The target is Hrb, from the Terrabacteria group.

Target sequence: MIDNKAFYKLSYGLYVISSISEGKKNGQIANTVFQITSDPARIAVSINKQNLTHEYIQKSKLIGVSALSTETPLEFVGKFGFKSGRTTDKFSGVSFKAGASGVPIVLDNAASWIELKVEKEIDIDTHTIFVGKVLNSELIKDIDPMTYAYYQDVKRGKSPQTSPTHAANKNNPVKDAPKYQCSVCGFIYDPAVGDPDSGVEPGTLFEDLPKSWECPVCGVGKAKFKPLD

Starting binder: DDEDEEEEEEIEKMMKKFKELFNEYAEFSGDPFIEQFFEEALEQLGMEKFAKVLNDEELFEKLLDLMDTKDLEEIFQ

All structures here are computed, and every change in binding is a model's assessment of a predicted interface rather than a measurement.

Mutant 1. Introducing Phe28Val into the binder is predicted to leave its affinity about the same. In a binder loop, Phe28 rests against the target's Leu14, Ile29, Gly81, Phe82 and Tyr151, a largely hydrophobic pocket. The shorter valine no longer reaches Leu14 or Tyr151. Meanwhile, the binder's Phe33 leaves target Phe82 and meets Leu14 and Ile29, so a neighboring ring may be making up for the lost one. The starting binder remains the current lead.

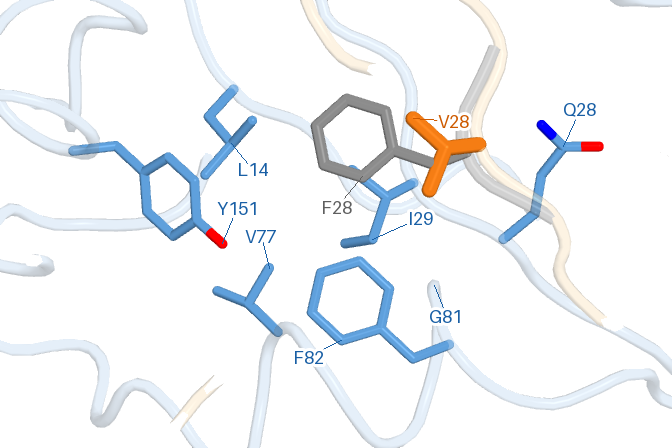
Phe28Val beside target Leu14, Ile29, Phe82 and Tyr151, with the old side chain gray, the new one orange and target residues blue. Each close-up shows one of several predicted models, with close polar atoms joined by dashes; the description keeps to bonds found in a majority of the models.

Mutant 2. Here's what Ser29Tyr + Lys70Thr does to this binder: it sharply lowers predicted affinity. The binder's Ser29 is closely held, hydrogen bonding to target Gln28 and Asn51 and to the backbones of Ile29, Asn31 and Asn48. Tyrosine keeps only the Ile29 bond and lies against target Thr32 and His127 instead. Binder position 70 only grazes the target before and after. The likelier cause is a ring too large for the serine's polar niche, although neither replacement is tested alone. Both are dropped.

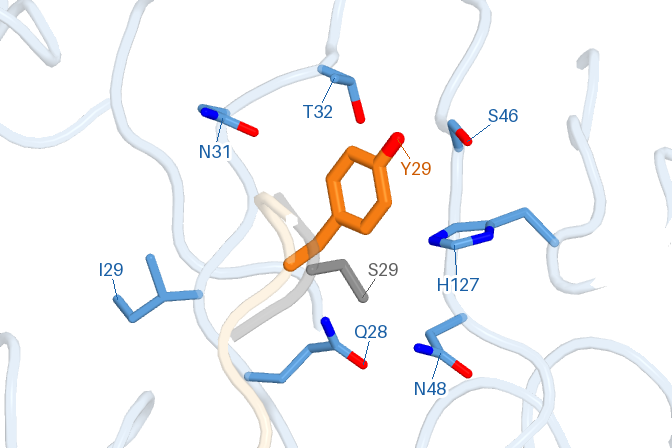
Ser29Tyr among target Gln28, Ile29, Asn31, Thr32, Asn48 and His127.

Mutant 3. With Ala26Phe + Gln36Val in place, the target is predicted to be engaged far worse than by the current lead. The model cannot place this mutant reliably, leaving no new contacts to read. In the lead, loop residue Ala26 sits against target Phe82, and Gln36, in the second helix, hydrogen bonds to target Tyr148 and Gln152. Phenylalanine may crowd the loop, while valine has no side-chain group for hydrogen bonding. Either could matter, and neither is kept.

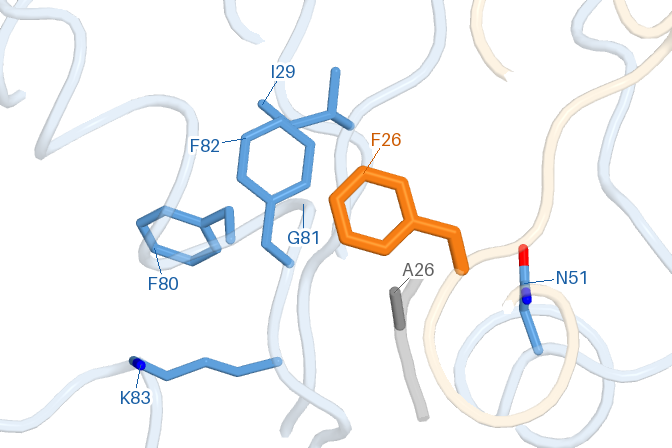
Ala26Phe laid onto the earlier design's pose, near target Gly81, Phe82 and Lys83.

Mutant 4. Introducing Phe33Ala + Ala51Glu raises the binder's predicted affinity. Phe33, early in the second helix, touches target Phe82, Tyr148, Tyr151 and Lys155. Alanine retains only Tyr148, including the backbone hydrogen bond to it. Nearby, binder Phe37 gains contact with target Arg156, and binder Glu40 trades its salt bridge with Lys155 for one with Lys158. A smaller side chain may let the helix settle more comfortably. Position 51, in the third helix, has no lasting target contact, but glutamate could influence the fold, so the credit stays with the pair. This mutant becomes the current lead.

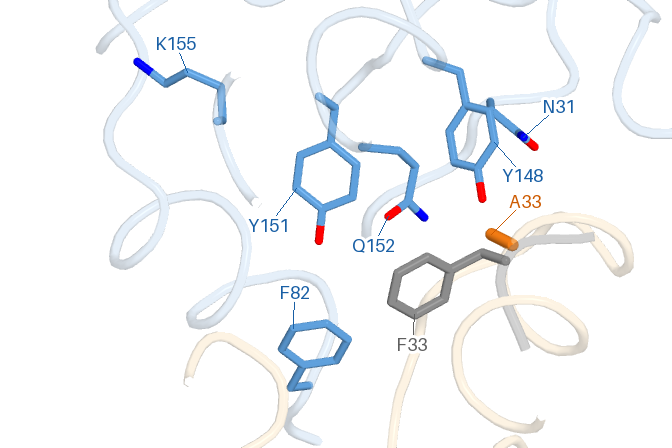
Phe33Ala near target Phe82, Tyr148, Tyr151 and Lys155.

Mutant 5. Here's what Phe28Ala + Glu39Met does: it greatly reduces predicted affinity, and no dependable complex emerges. The binder's Glu39 merely brushes target Tyr8 in the lead, whereas Phe28 occupies the hydrophobic pocket. A methyl group would leave much of that pocket empty, and there is no longer a ring at binder position 33 to move in. That makes Phe28Ala the stronger suspect, without clearing Glu39Met. The lead is unchanged.

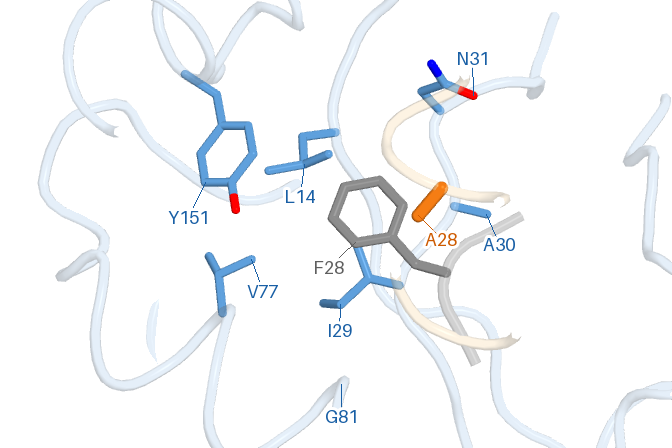
Phe28Ala beside target Leu14, Ile29, Gly81 and Tyr151.

Mutant 6. With Ser29Thr + Gln36Phe in place, the target is expected to be engaged about as well as by the current lead. Threonine preserves the hydrogen bonds of binder Ser29 and its contacts with target Ala30 and Ile47, suggesting that a small hydroxyl-bearing residue suits this niche. At binder position 36, phenylalanine gives up the hydrogen bond to target Tyr148 and lies along Gln152, Lys155 and Arg156. New packing may offset the lost bond. Neither replacement is carried forward.

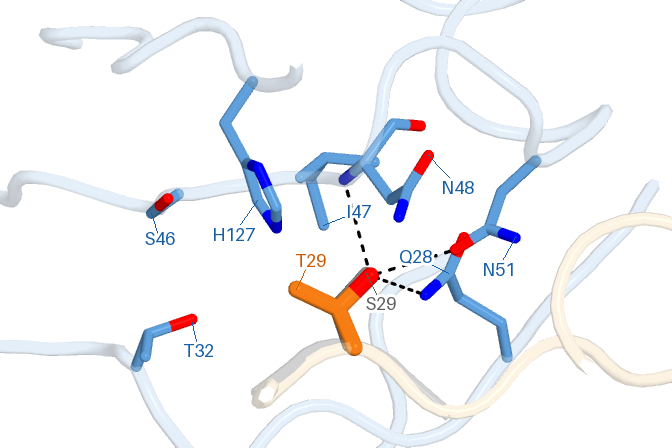
Ser29Thr among target Gln28, Ile47, Asn48 and Asn51.

Mutant 7. Introducing Phe22Arg + Ala26Glu causes a large fall in predicted affinity. Phe22, in the binder's first helix, and Ala26, in the following loop, both lean on target Phe82. The replacements put charged groups where nonpolar ones covered an aromatic ring, which is plausibly costly. The mutant has no trustworthy bound arrangement in which to check this, and it is set aside.

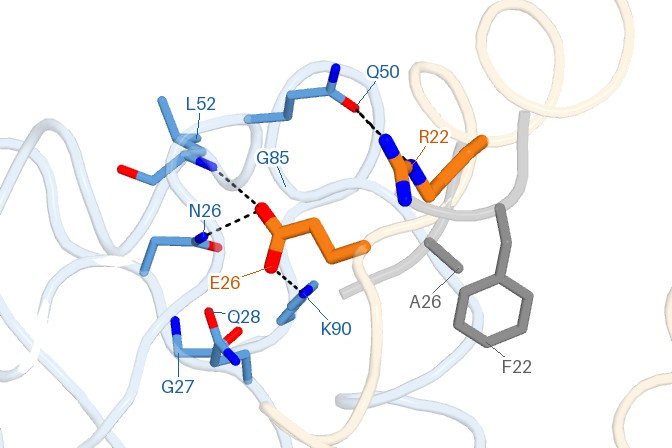
Phe22Arg + Ala26Glu, with target Asn26, Gln28, Gln50 and Lys90 among the residues drawn.

Mutant 8. Here's what Ala26Glu does on its own: it lowers predicted affinity severely. Again the model finds no convincing placement. This replacement is therefore enough to account for the previous result, and the effect of Phe22Arg remains unknown. Together with the mutant carrying Ala26Phe, it suggests that the space beside target Phe82 suits a small, uncharged side chain. Ala26 stays.

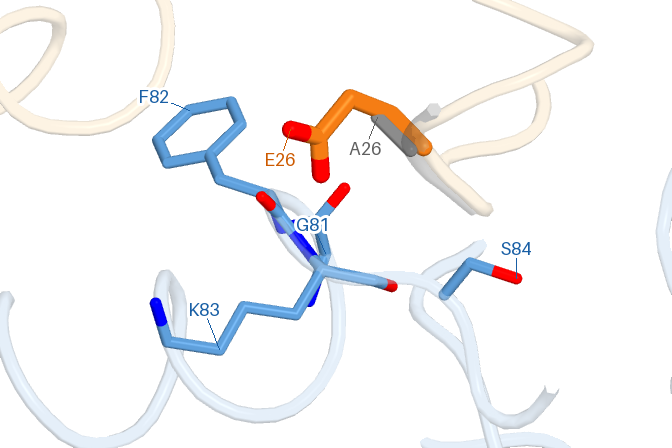
Ala26Glu laid onto the earlier design's pose, beside target Gly81, Phe82, Lys83 and Ser84.

Mutant 9. With Pro32Val in place, the target is predicted to be engaged better than by the current lead. Both residues touch target Tyr8 from the start of the binder's second helix. Farther along, binder Glu40 switches its salt bridge from target Lys158 back to Lys155, and binder Phe37 and Met67 lose contact with Arg156. These shifts do not clearly explain the gain. Valine may fit the tyrosine better, or free the backbone from the constraint of the proline ring. The mutant takes over as the current lead.

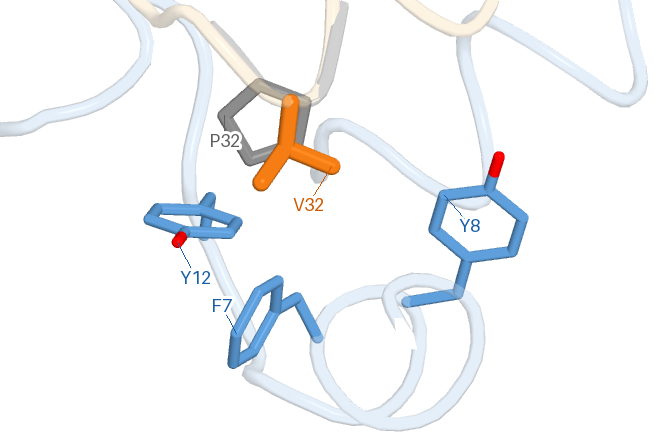
Pro32Val next to target Phe7, Tyr8 and Tyr12.

Mutant 10. Introducing Phe22Met + Leu64Tyr lowers predicted affinity by a wide margin, leaving the binder's placement uncertain. In the lead, Phe22 rests on target Phe82, while Leu64, in the fourth helix, only skims it. Methionine is hydrophobic but lacks a flat aromatic face, and tyrosine adds bulk and a hydroxyl near the same spot. Disturbed packing around Phe82 is a reasonable guess, but the two effects cannot be separated. Both are discarded.

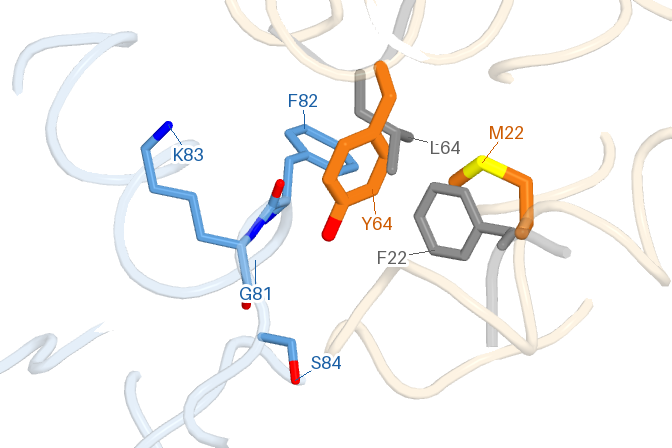
Phe22Met + Leu64Tyr near target Gly81, Phe82, Lys83 and Ser84.

Mutant 11. Here's what Asp68Pro + Lys70Gly does to this binder: it raises predicted affinity. Both positions lie in the loop after the fourth helix. Asp68 touches target Leu74, whereas proline settles on Gly78 and Phe82, offering a nonpolar ring to a nonpolar surface. Lys70 grazes target Lys155 and Arg156, and glycine, which just brushes Lys158, removes a positive charge from this basic patch. Binder Phe37 also regains target Arg156. Better packing and less repulsion could each contribute, and the pair is carried into the new lead.

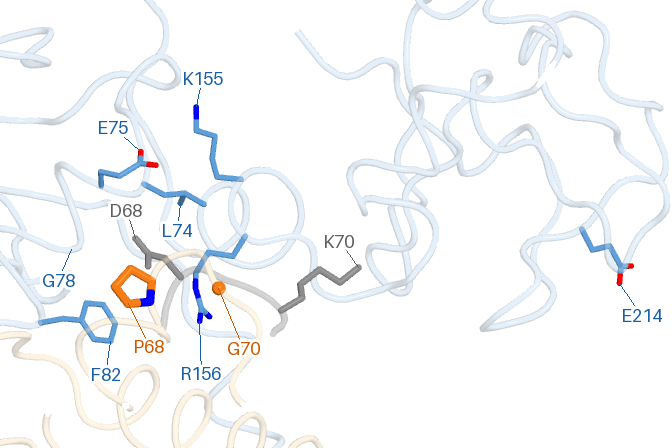
Asp68Pro + Lys70Gly with target Leu74, Gly78, Phe82, Lys155 and Arg156.

Mutant 12. With Glu20Lys in place, modelled engagement of the target is about equal to that of the current lead. This position in the binder's first helix makes only glancing contact with target Gln50, whichever residue occupies it. Reversing the charge probably matters little because the side chain is at the rim of the interface. Glu20 is retained.

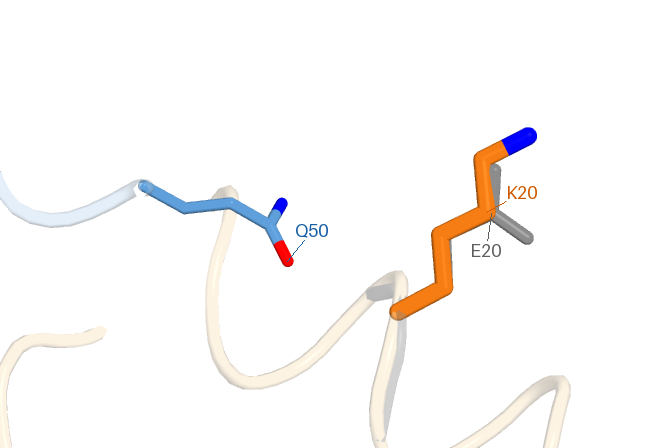
Glu20Lys near target Gln50.

Mutant 13. Introducing Met47Ile + Phe50Leu keeps predicted affinity roughly where it is. Both positions belong to the binder's third helix and have no persistent contact with the target, before or after. A backbone hydrogen bond from binder Ala26 to target Asn51 disappears without evident cost. These hydrophobic exchanges seem to be tolerated away from the interface, but they are not adopted.

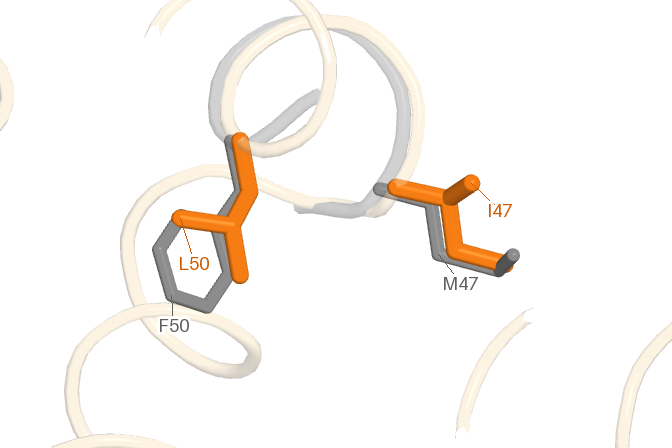
Met47Ile + Phe50Leu, with no target residue close enough to be drawn.

Mutant 14. Here's what Glu24Gln + Phe28Leu does: it lowers predicted affinity. Binder position 24 stays at the fringe, near target Gln50 and Ser84. Leucine at binder position 28 keeps target Ile29, Gly81 and Phe82 but loses Leu14 and Tyr151. Valine loses the same contacts in the first mutant with no overall penalty, but there binder Phe33 moves toward the vacancy. With Ala33, the pocket may depend more on Phe28, although a contribution from Glu24Gln cannot be excluded. The lead stands.

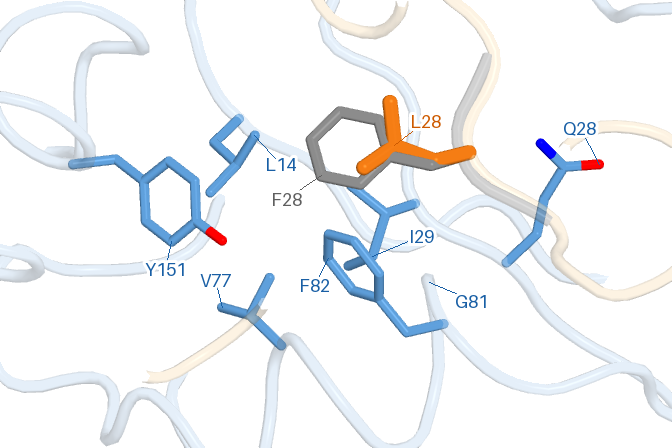
Phe28Leu beside target Leu14, Ile29, Gly81, Phe82 and Tyr151.

Mutant 15. With Tyr25His + Ile75Val in place, the target is expected to be engaged far less well than by the current lead. The model does not settle on a credible complex. In the lead, Tyr25 ends the binder's first helix and forms a backbone-to-backbone hydrogen bond with target Ser84. Ile75, in the fifth helix, has no regular target contact. Neither side chain has an obvious role in binding, so the contacts do not explain the loss. Neither replacement is kept.

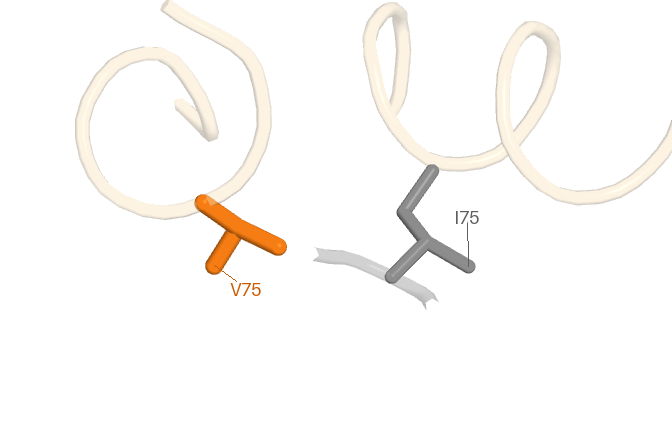
Ile75Val laid onto the earlier design's pose, with no target residue close enough to be drawn.

Mutant 16. Introducing Tyr25His alone also lowers predicted affinity sharply, so Ile75Val is not needed to explain the previous result. The binder shifts on the target, and His25 loses the bond to target Ser84. Binder Asn23 loses its packing against target Asn48, and both Asn23 and Ala26 lose backbone bonds to target Asn51. Since histidine has the same backbone as tyrosine, the effect is probably indirect: the tyrosine ring may support the shape that presents the binding loop. Tyr25 stays.

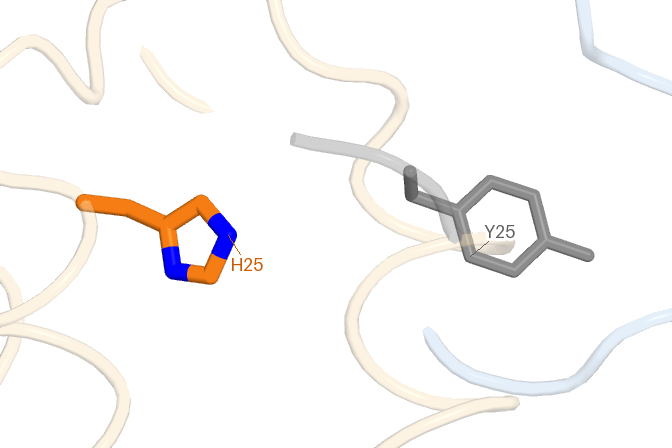
Tyr25His with the old binder laid onto the new pose, where no target residue is close enough to be drawn.

Mutant 17. Here's what Phe28Gln does to this binder: it brings a steep drop in predicted affinity. Glutamine still touches target Ile29, Gly81 and Phe82, and adds a hydrogen bond to the Gly81 backbone, but it misses Leu14 and Tyr151. Binder Asn23 and Ala26 also lose their backbone bonds to target Asn51. The new bond apparently cannot repay the cost of putting a polar amide in a hydrophobic pocket and leaving part of it unfilled. Phe28 is retained.

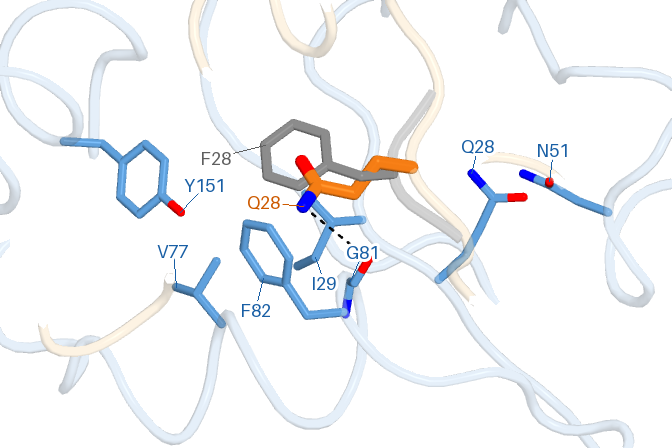
Phe28Gln beside target Ile29, Gly81, Phe82 and Tyr151.

Mutant 18. With Phe37Trp in place, the target is predicted to be engaged worse than by the current lead. From the binder's second helix, Phe37 contacts target Phe82, Tyr151 and Arg156. Tryptophan keeps Phe82 and gains a hydrogen bond to target Gln152, but loses the other contacts. Binder Phe28 also parts from Tyr151. The larger ring seems to disturb the shared aromatic packing more than its hydrogen bond helps, and it is not adopted.

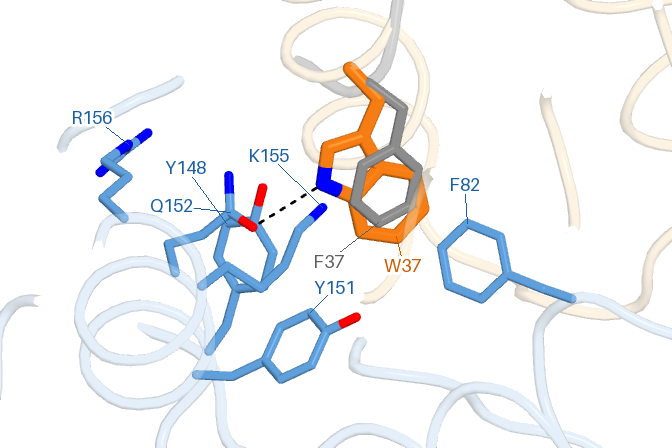
Phe37Trp among target Phe82, Tyr151, Gln152 and Arg156.

The best design overall is mutant 11, which carries Pro32Val + Phe33Ala + Ala51Glu + Asp68Pro + Lys70Gly. It is predicted to bind far better than the starting binder, and its interface is modelled with confidence.

Final binder: DDEDEEEEEEIEKMMKKFKELFNEYAEFSGDVAIEQFFEEALEQLGMEKFEKVLNDEELFEKLLDLMPTGDLEEIFQ

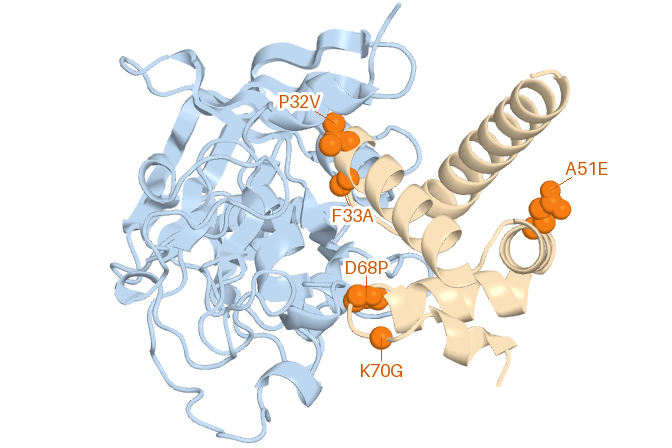
The whole final complex, with the target pale blue, the binder pale orange and the side chains that differ from the start as orange spheres.

Against this target, the predictions favor a binder that fits a loop closely into the site and surrounds target Phe82 with nonpolar side chains, here Phe22, Ala26, Phe28, Phe37, Met67 and Pro68. Within the loop, they favor a small residue at 26, phenylalanine at 28 reaching target Leu14 and Tyr151, and serine or threonine at 29. Tyrosine is preferred to histidine at 25, perhaps for support. Binder Glu27 is never varied, but it hydrogen bonds extensively and forms a salt bridge with target Lys90, so it looks worth preserving.

Along the second helix, the predictions favor valine at 32 against target Tyr8 and phenylalanine at 37, while the acidic Glu40 faces target Arg156 and Lys158. Ala33 with Glu51, and Pro68 with Gly70, are supported as pairs. The modelled results argue against glutamate at 26, a polar side chain at 28 and tryptophan at 37. Less directly, they also discourage bulky rings at 26 or 29, and shrinking residue 28 once the ring at 33 is gone. In these models, an extra hydrogen bond is a poor trade for well-fitted aromatic packing.